A binder at this site has to cover hydrophobic side chains that lie among charged ones, and do so without leaving buried polar groups unpaired. The target is a polymerase nucleotidyl transferase domain-containing protein from the Microgenomates group, or possibly one domain of it, and the binder is a nanobody. All structures and outcomes here are model-based predictions, untested by experiment.

Target sequence: MTKATLEKEIQSITSQIVKKYKPTKVILFGSAARGEFDPEKSDLDFFVVKNDKRKKFKRMQTLYQLVQKNLPADFIVYTPKEVAERSKLGDPFILSILREGKILYGR

Starting nanobody: QVQLQESGGGLVQAGGSLRLSCAASGRTENIPVMGWFRQAPGKEREFVAAISWVFGSTKYVDSVKGRFTISRDNSKNTVYLEMNSLKPEDTAVYYCGAALLYTFTGSNPDDYDYWGQGTQVTVSS

Residues are numbered sequentially along each chain, not by an antibody scheme. The site joins a helical face of the target, including E7, I10 and Q11, to strand residues such as L28 and K102 through G106. Each mutant is made from the best design so far, the incumbent, and compared with it.

## Position 55

Does F55→R weaken or strengthen binding to the target? It is predicted to weaken it greatly, and the mutant cannot be placed reliably. In CDR2, F55 rests against the target's E7, I10 and L28. Arginine could in principle pair with the glutamate, but its charge is probably a poor substitute for a ring beside isoleucine and leucine.

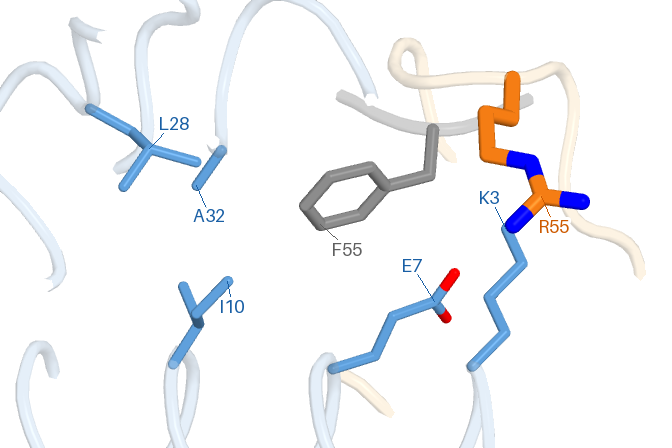
F55→R overlaid on the earlier pose near target K3, E7, I10, L28 and A32, with the old side chain gray, the new one orange and target residues blue. These views use one predicted model apiece and draw its polar contacts as dashes; a bond that most other predictions lack is treated as absent in the text.

## Position 32

If P32→S is introduced, does binding go down? Yes, predicted binding drops sharply, and no dependable pose emerges. This CDR1 proline only grazes the target's I103 and L104, so contact alone hardly explains the loss. Its rigid ring may hold the loop in shape.

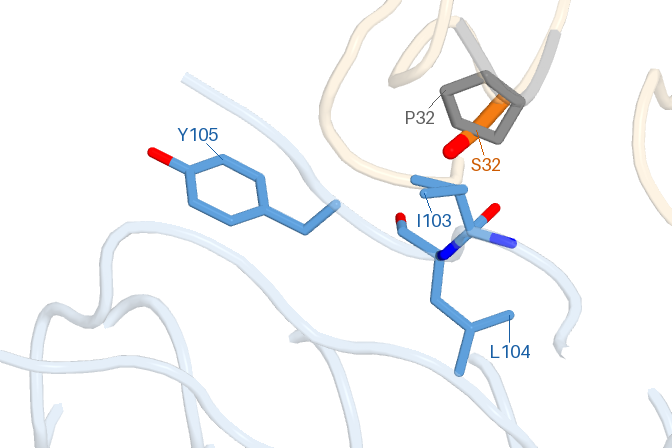
P32→S overlaid on the earlier pose, beside target I103, L104 and Y105.

## Position 102

What does Y102→I do to target engagement? Engagement is expected to be much weaker. The CDR3 tyrosine hydrogen-bonds to the target's E7, lies against I10, Q11 and L104, and pairs backbone to backbone with L104. Isoleucine keeps that pairing and touches Q11, T14 and L104, but loses E7 and I10. It presumably lacks both the reach and the hydroxyl this spot calls for.

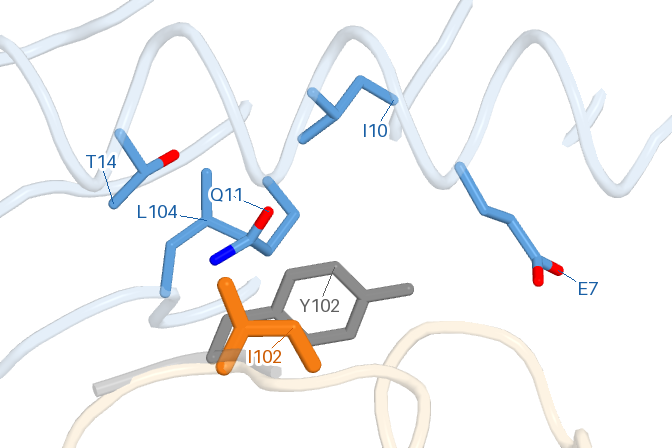
Y102→I with target E7, I10, Q11, T14 and L104.

## Positions 30 and 32

Does N30→L/P32→Y reduce the binder's affinity? Yes, predicted affinity falls steeply, with no trustworthy pose. In the incumbent, N30 meets the target's G106, while P32 brushes I103 and L104. Losing the proline is a plausible cause, given the serine mutant, but the two CDR1 replacements cannot be separated.

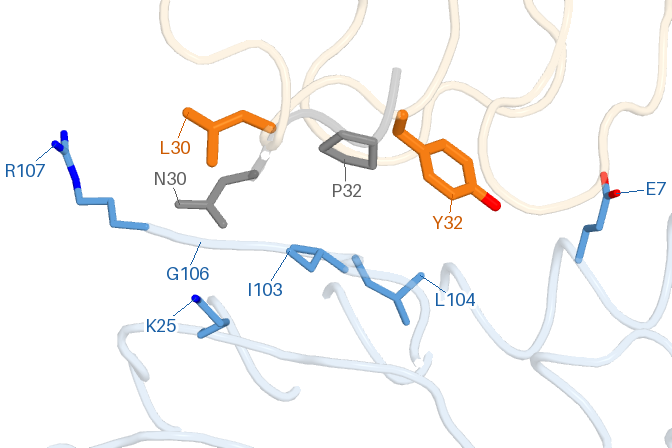
N30→L/P32→Y with target residues including K25, I103, L104 and G106.

## Position 101

How does L101→A rate as a change to binding? Very harmful, the prediction says. The CDR3 leucine spans the target's T14, V18 and Y105, whereas alanine reaches only Y105. New contacts elsewhere, including a salt bridge from binder E29 to target K25, apparently cannot make up for the uncovered hydrophobic patch.

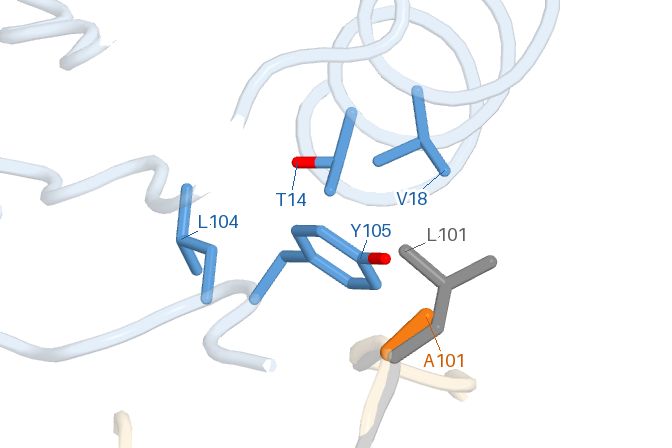
L101→A with target T14, V18, L104 and Y105.

## Positions 30 and 57

Does N30→D/S57→T weaken the interaction? No, the modelled interaction tightens, and this mutant becomes the incumbent. In CDR2, threonine keeps serine's hydrogen bond to the target's E7. D30 gives up asparagine's contact with target G106 and only skims I103, but its neighbors engage: binder R27 hydrogen-bonds to the G106 backbone, and binder E29 forms a salt bridge with K25 and leans on I103. A better-seated CDR1 may explain the gain, though neither replacement can be credited alone.

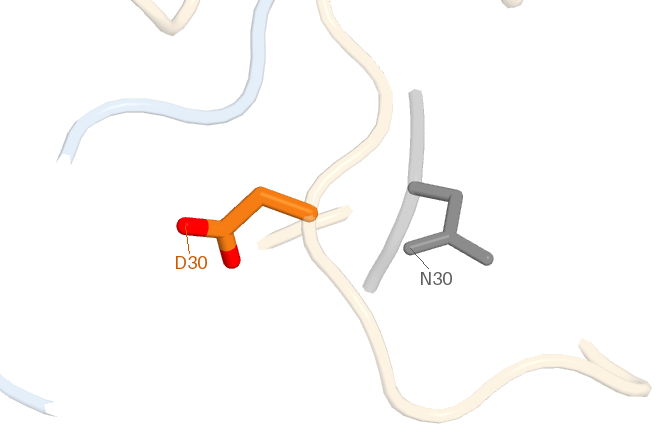
N30→D with the old binder overlaid on the new pose, where no target residue is near enough to be drawn.

## Position 104

Does F104→Y weaken or strengthen binding? It strengthens predicted binding and is carried forward. Either ring in this CDR3 position lies along the target's A4, E7 and K8, with a backbone hydrogen bond to Q11. The unchanged contacts do not explain the gain, although a hydroxyl may suit such polar surroundings.

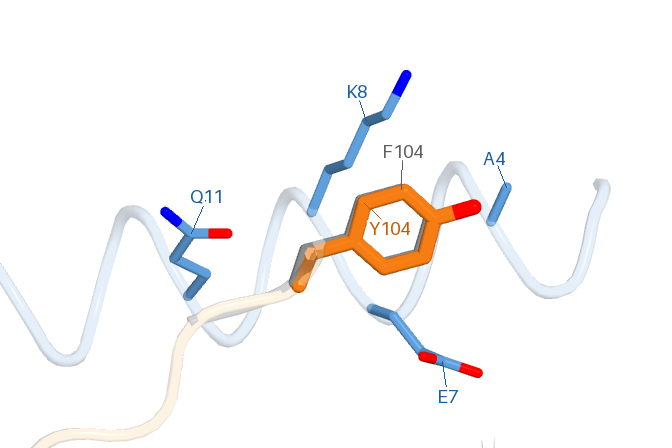
F104→Y with target A4, E7, K8 and Q11.

## Positions 57 and 104

If T57→L/Y104→S is introduced, does binding go down? Yes, it drops a long way in the model. Leucine exchanges the hydrogen bond to the target's E7 for contact with K3. Serine adds a hydrogen bond to target Q11 but loses A4 and K8, and binder Y102 also loses its bond to E7. Both the unpaired glutamate and the missing ring could contribute.

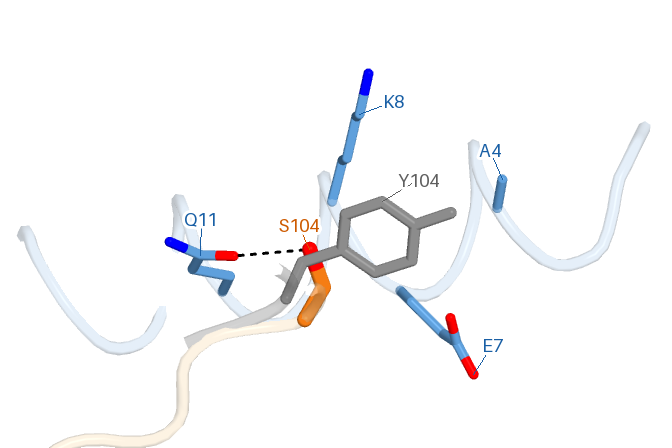
Y104→S, one of the two replacements, with target A4, E7, K8 and Q11.

## Position 100

What follows from L100→R for target engagement? Probably no change, by prediction, so the incumbent stays. This CDR3 residue bonds backbone to backbone with the target's G106, which arginine does too. Meanwhile, binder R27 and E29 lose their contacts and D30 takes over the salt bridge to target K25, suggesting that CDR1 has comparable alternative arrangements.

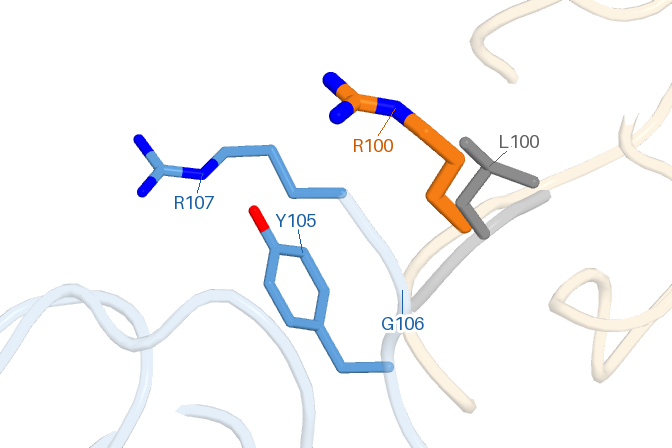
L100→R with target Y105, G106 and R107.

## Position 54

Does V54→D reduce affinity for the target? Yes, computed affinity decreases greatly. The CDR2 valine sits against the target's K102 and L104. Aspartate keeps K102 and gains hydrogen bonds there and to the I103 backbone, but leaves L104, while binder R27 and E29 lose their contacts. The new bonds probably fail to repay the cost of stripping water from a carboxylate beside a hydrophobic surface.

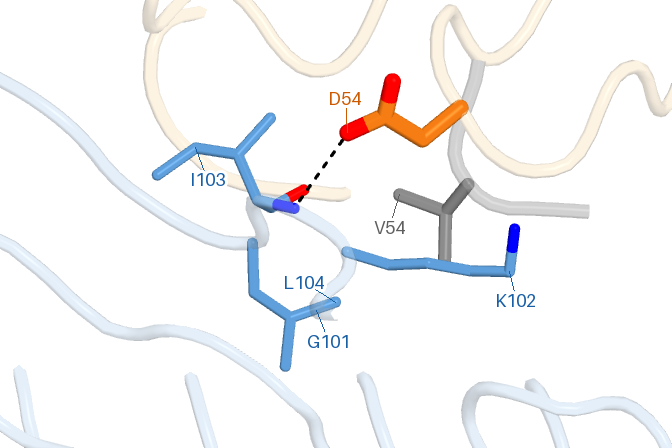
V54→D with target G101, K102, I103 and L104.

## Position 105

How does T105→E rate as a change to binding? It is predicted to be beneficial, and it joins the incumbent. At the rim of the interface in CDR3, threonine only grazes the target's Q11, and glutamate lightly touches both Q11 and K8. Attraction to the lysine is a reasonable guess, but no salt bridge is seen.

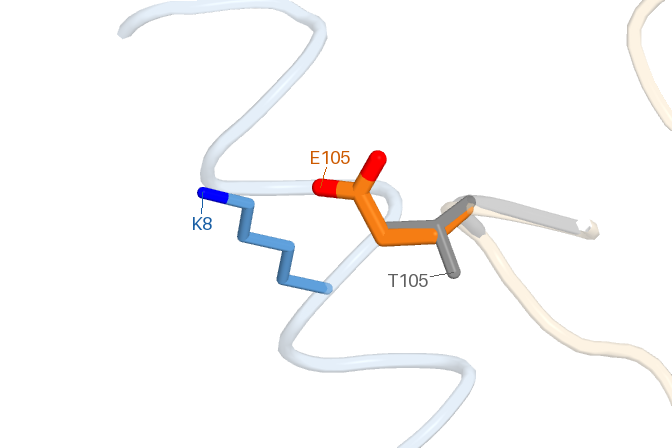
T105→E beside target K8.

## Position 104

Does Y104→Q weaken the interaction? Yes, the modelled interaction is weaker. Glutamine preserves contact with the target's E7 and K8 and the backbone bond to Q11, but loses A4. CDR1 also shifts, with D30 replacing E29 at target K25. A flexible amide likely covers this helix less well than a broad ring.

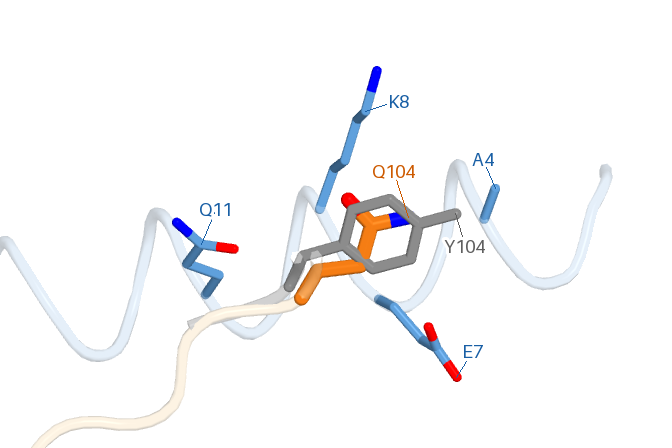
Y104→Q with target A4, E7, K8 and Q11.

## Position 101

Does L101→P weaken or strengthen binding? It weakens predicted binding severely. The incumbent's leucine touches the target's V18 and Y105, while proline retains only Y105, and CDR1 again switches to D30. Like alanine, proline seems too short to reach V18, and it may also strain the CDR3 backbone.

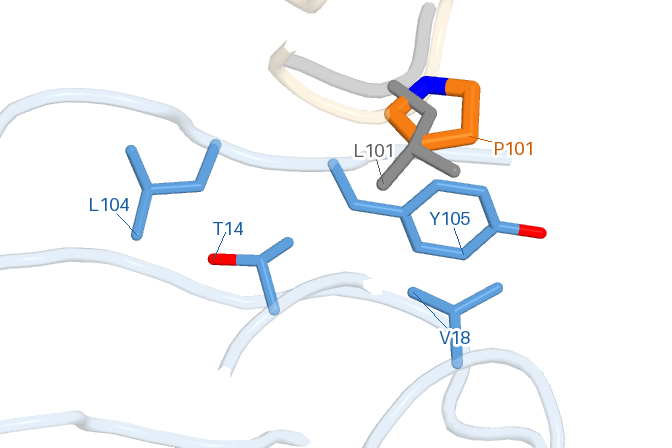
L101→P with target T14, V18, L104 and Y105.

## Position 32

If P32→L is introduced, does binding go down? Yes, a large drop is predicted, and the mutant finds no reliable placement. The proline now sits snugly against the target's I103 and L104. Leucine is hydrophobic too, so its poor showing suggests that proline's compact shape or backbone constraint is what counts.

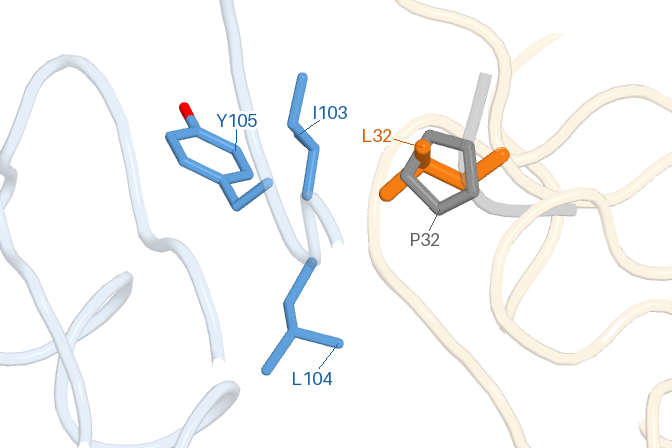
P32→L with target I103, L104 and Y105.

## Position 57

What does T57→Y do to target engagement? Weaker engagement is expected. Threonine hydrogen-bonds to the target's E7, whereas tyrosine makes no lasting contact, and CDR1 again trades its R27 and E29 contacts for those of D30. Tyrosine has a hydroxyl, but probably holds it too far from the backbone to serve.

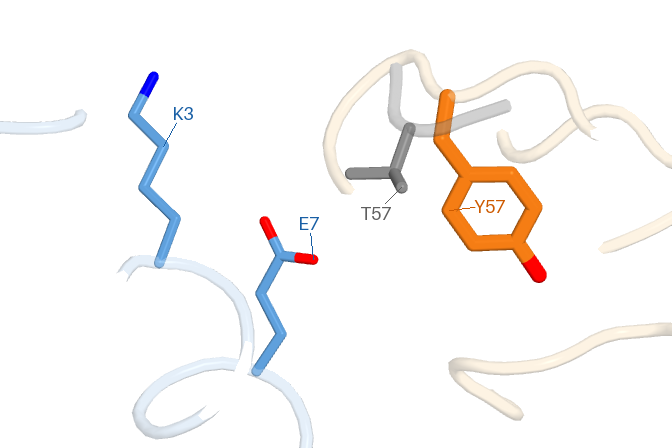
T57→Y with target K3 and E7.

## Position 27

Does R27→Y reduce affinity for the target? No, predicted affinity seems steady, and the incumbent keeps its arginine. Both residues hydrogen-bond from CDR1 to the backbone of the target's G106, so positive charge appears unnecessary here.

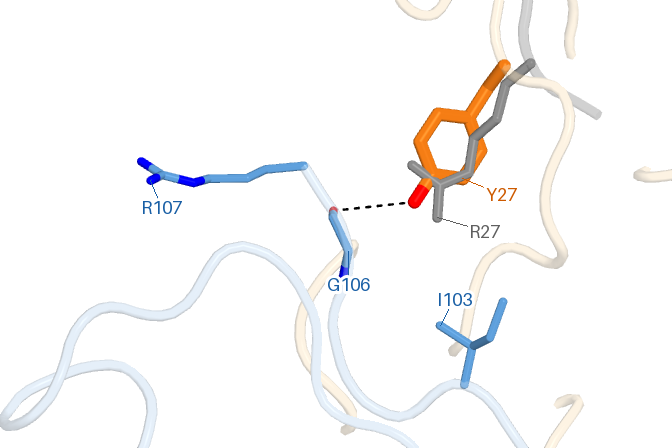
R27→Y with target I103, G106 and R107.

## Position 32

How does P32→W rate as a change to binding? Very harmful, according to the model, which yields no convincing pose. Tryptophan may be too bulky for proline's place against the target's I103 and L104. Since small serine also fares badly, loss of the proline itself is the simpler common explanation.

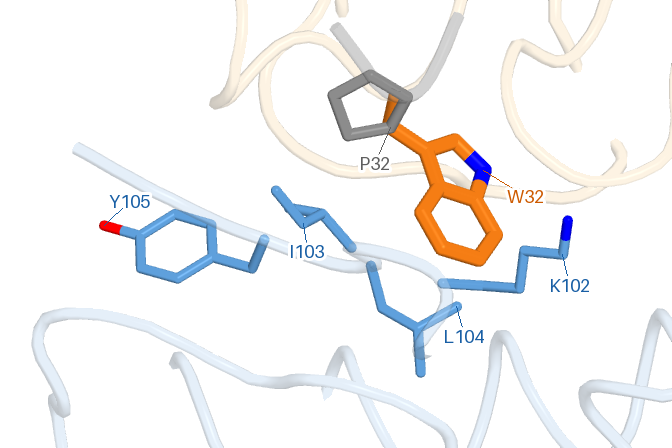
P32→W overlaid on the earlier pose, with target K102, I103, L104 and Y105.

## Position 102

Does Y102→L weaken the interaction? Yes, the computed interaction is far weaker. Leucine keeps the backbone pairing with the target's L104 and contact with Q11, but loses the bond to E7 and the packing against I10 and L104. Binder F55 also slips off target L28, and binder L101 off V18. As with isoleucine, an aliphatic side chain seems unable to do tyrosine's combined polar and hydrophobic job.

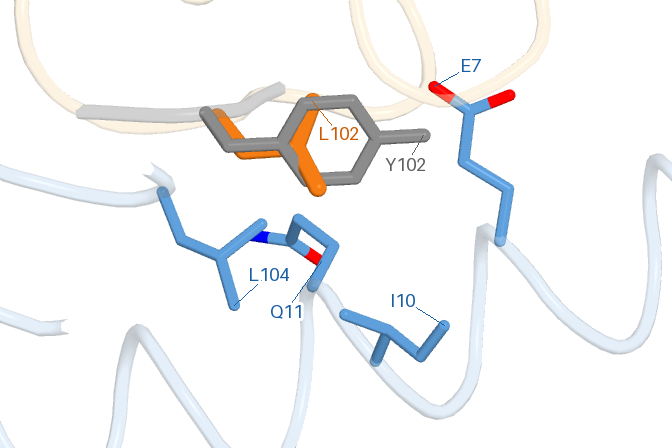
Y102→L with target E7, I10, Q11 and L104.

## What the target wants

The best design carries N30→D/S57→T/F104→Y/T105→E. It is predicted to bind far better than the starting nanobody, with a confidently modelled interface.

Final sequence: QVQLQESGGGLVQAGGSLRLSCAASGRTEDIPVMGWFRQAPGKEREFVAAISWVFGTTKYVDSVKGRFTISRDNSKNTVYLEMNSLKPEDTAVYYCGAALLYTYEGSNPDDYDYWGQGTQVTVSS

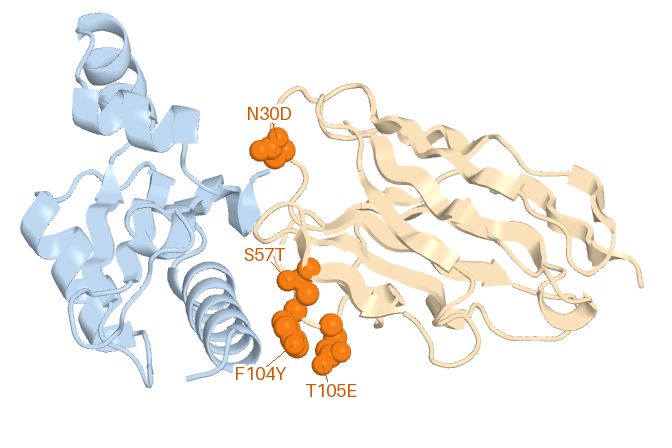
The final complex, with the target pale blue, the binder pale orange and side chains that differ from the start shown as orange spheres.

The predictions favor a hydrophobic center made of binder F55 against target I10 and L28, binder V54 against target L104, and binder L101 reaching target V18 and Y105. They favor tyrosine at binder position 102, which covers target I10 and bonds to E7, and a short hydroxyl side chain at 57 as another partner for that glutamate. Binder position 104 does best with an aromatic ring along the helix, preferably tyrosine, and position 32 with proline.

The rim appears more forgiving. Binder positions 27 and 100 accept the alternatives tried while keeping their bonds to the target's G106 backbone, and acidic residues in CDR1 and at 105 seem to suit the nearby target K25 and K8. The changes to avoid, on these predictions, are charges at binder positions 54 and 55, shorter side chains at 101, aliphatic ones at 102, a bulky one at 57, and the loss of either the ring at 104 or the proline at 32.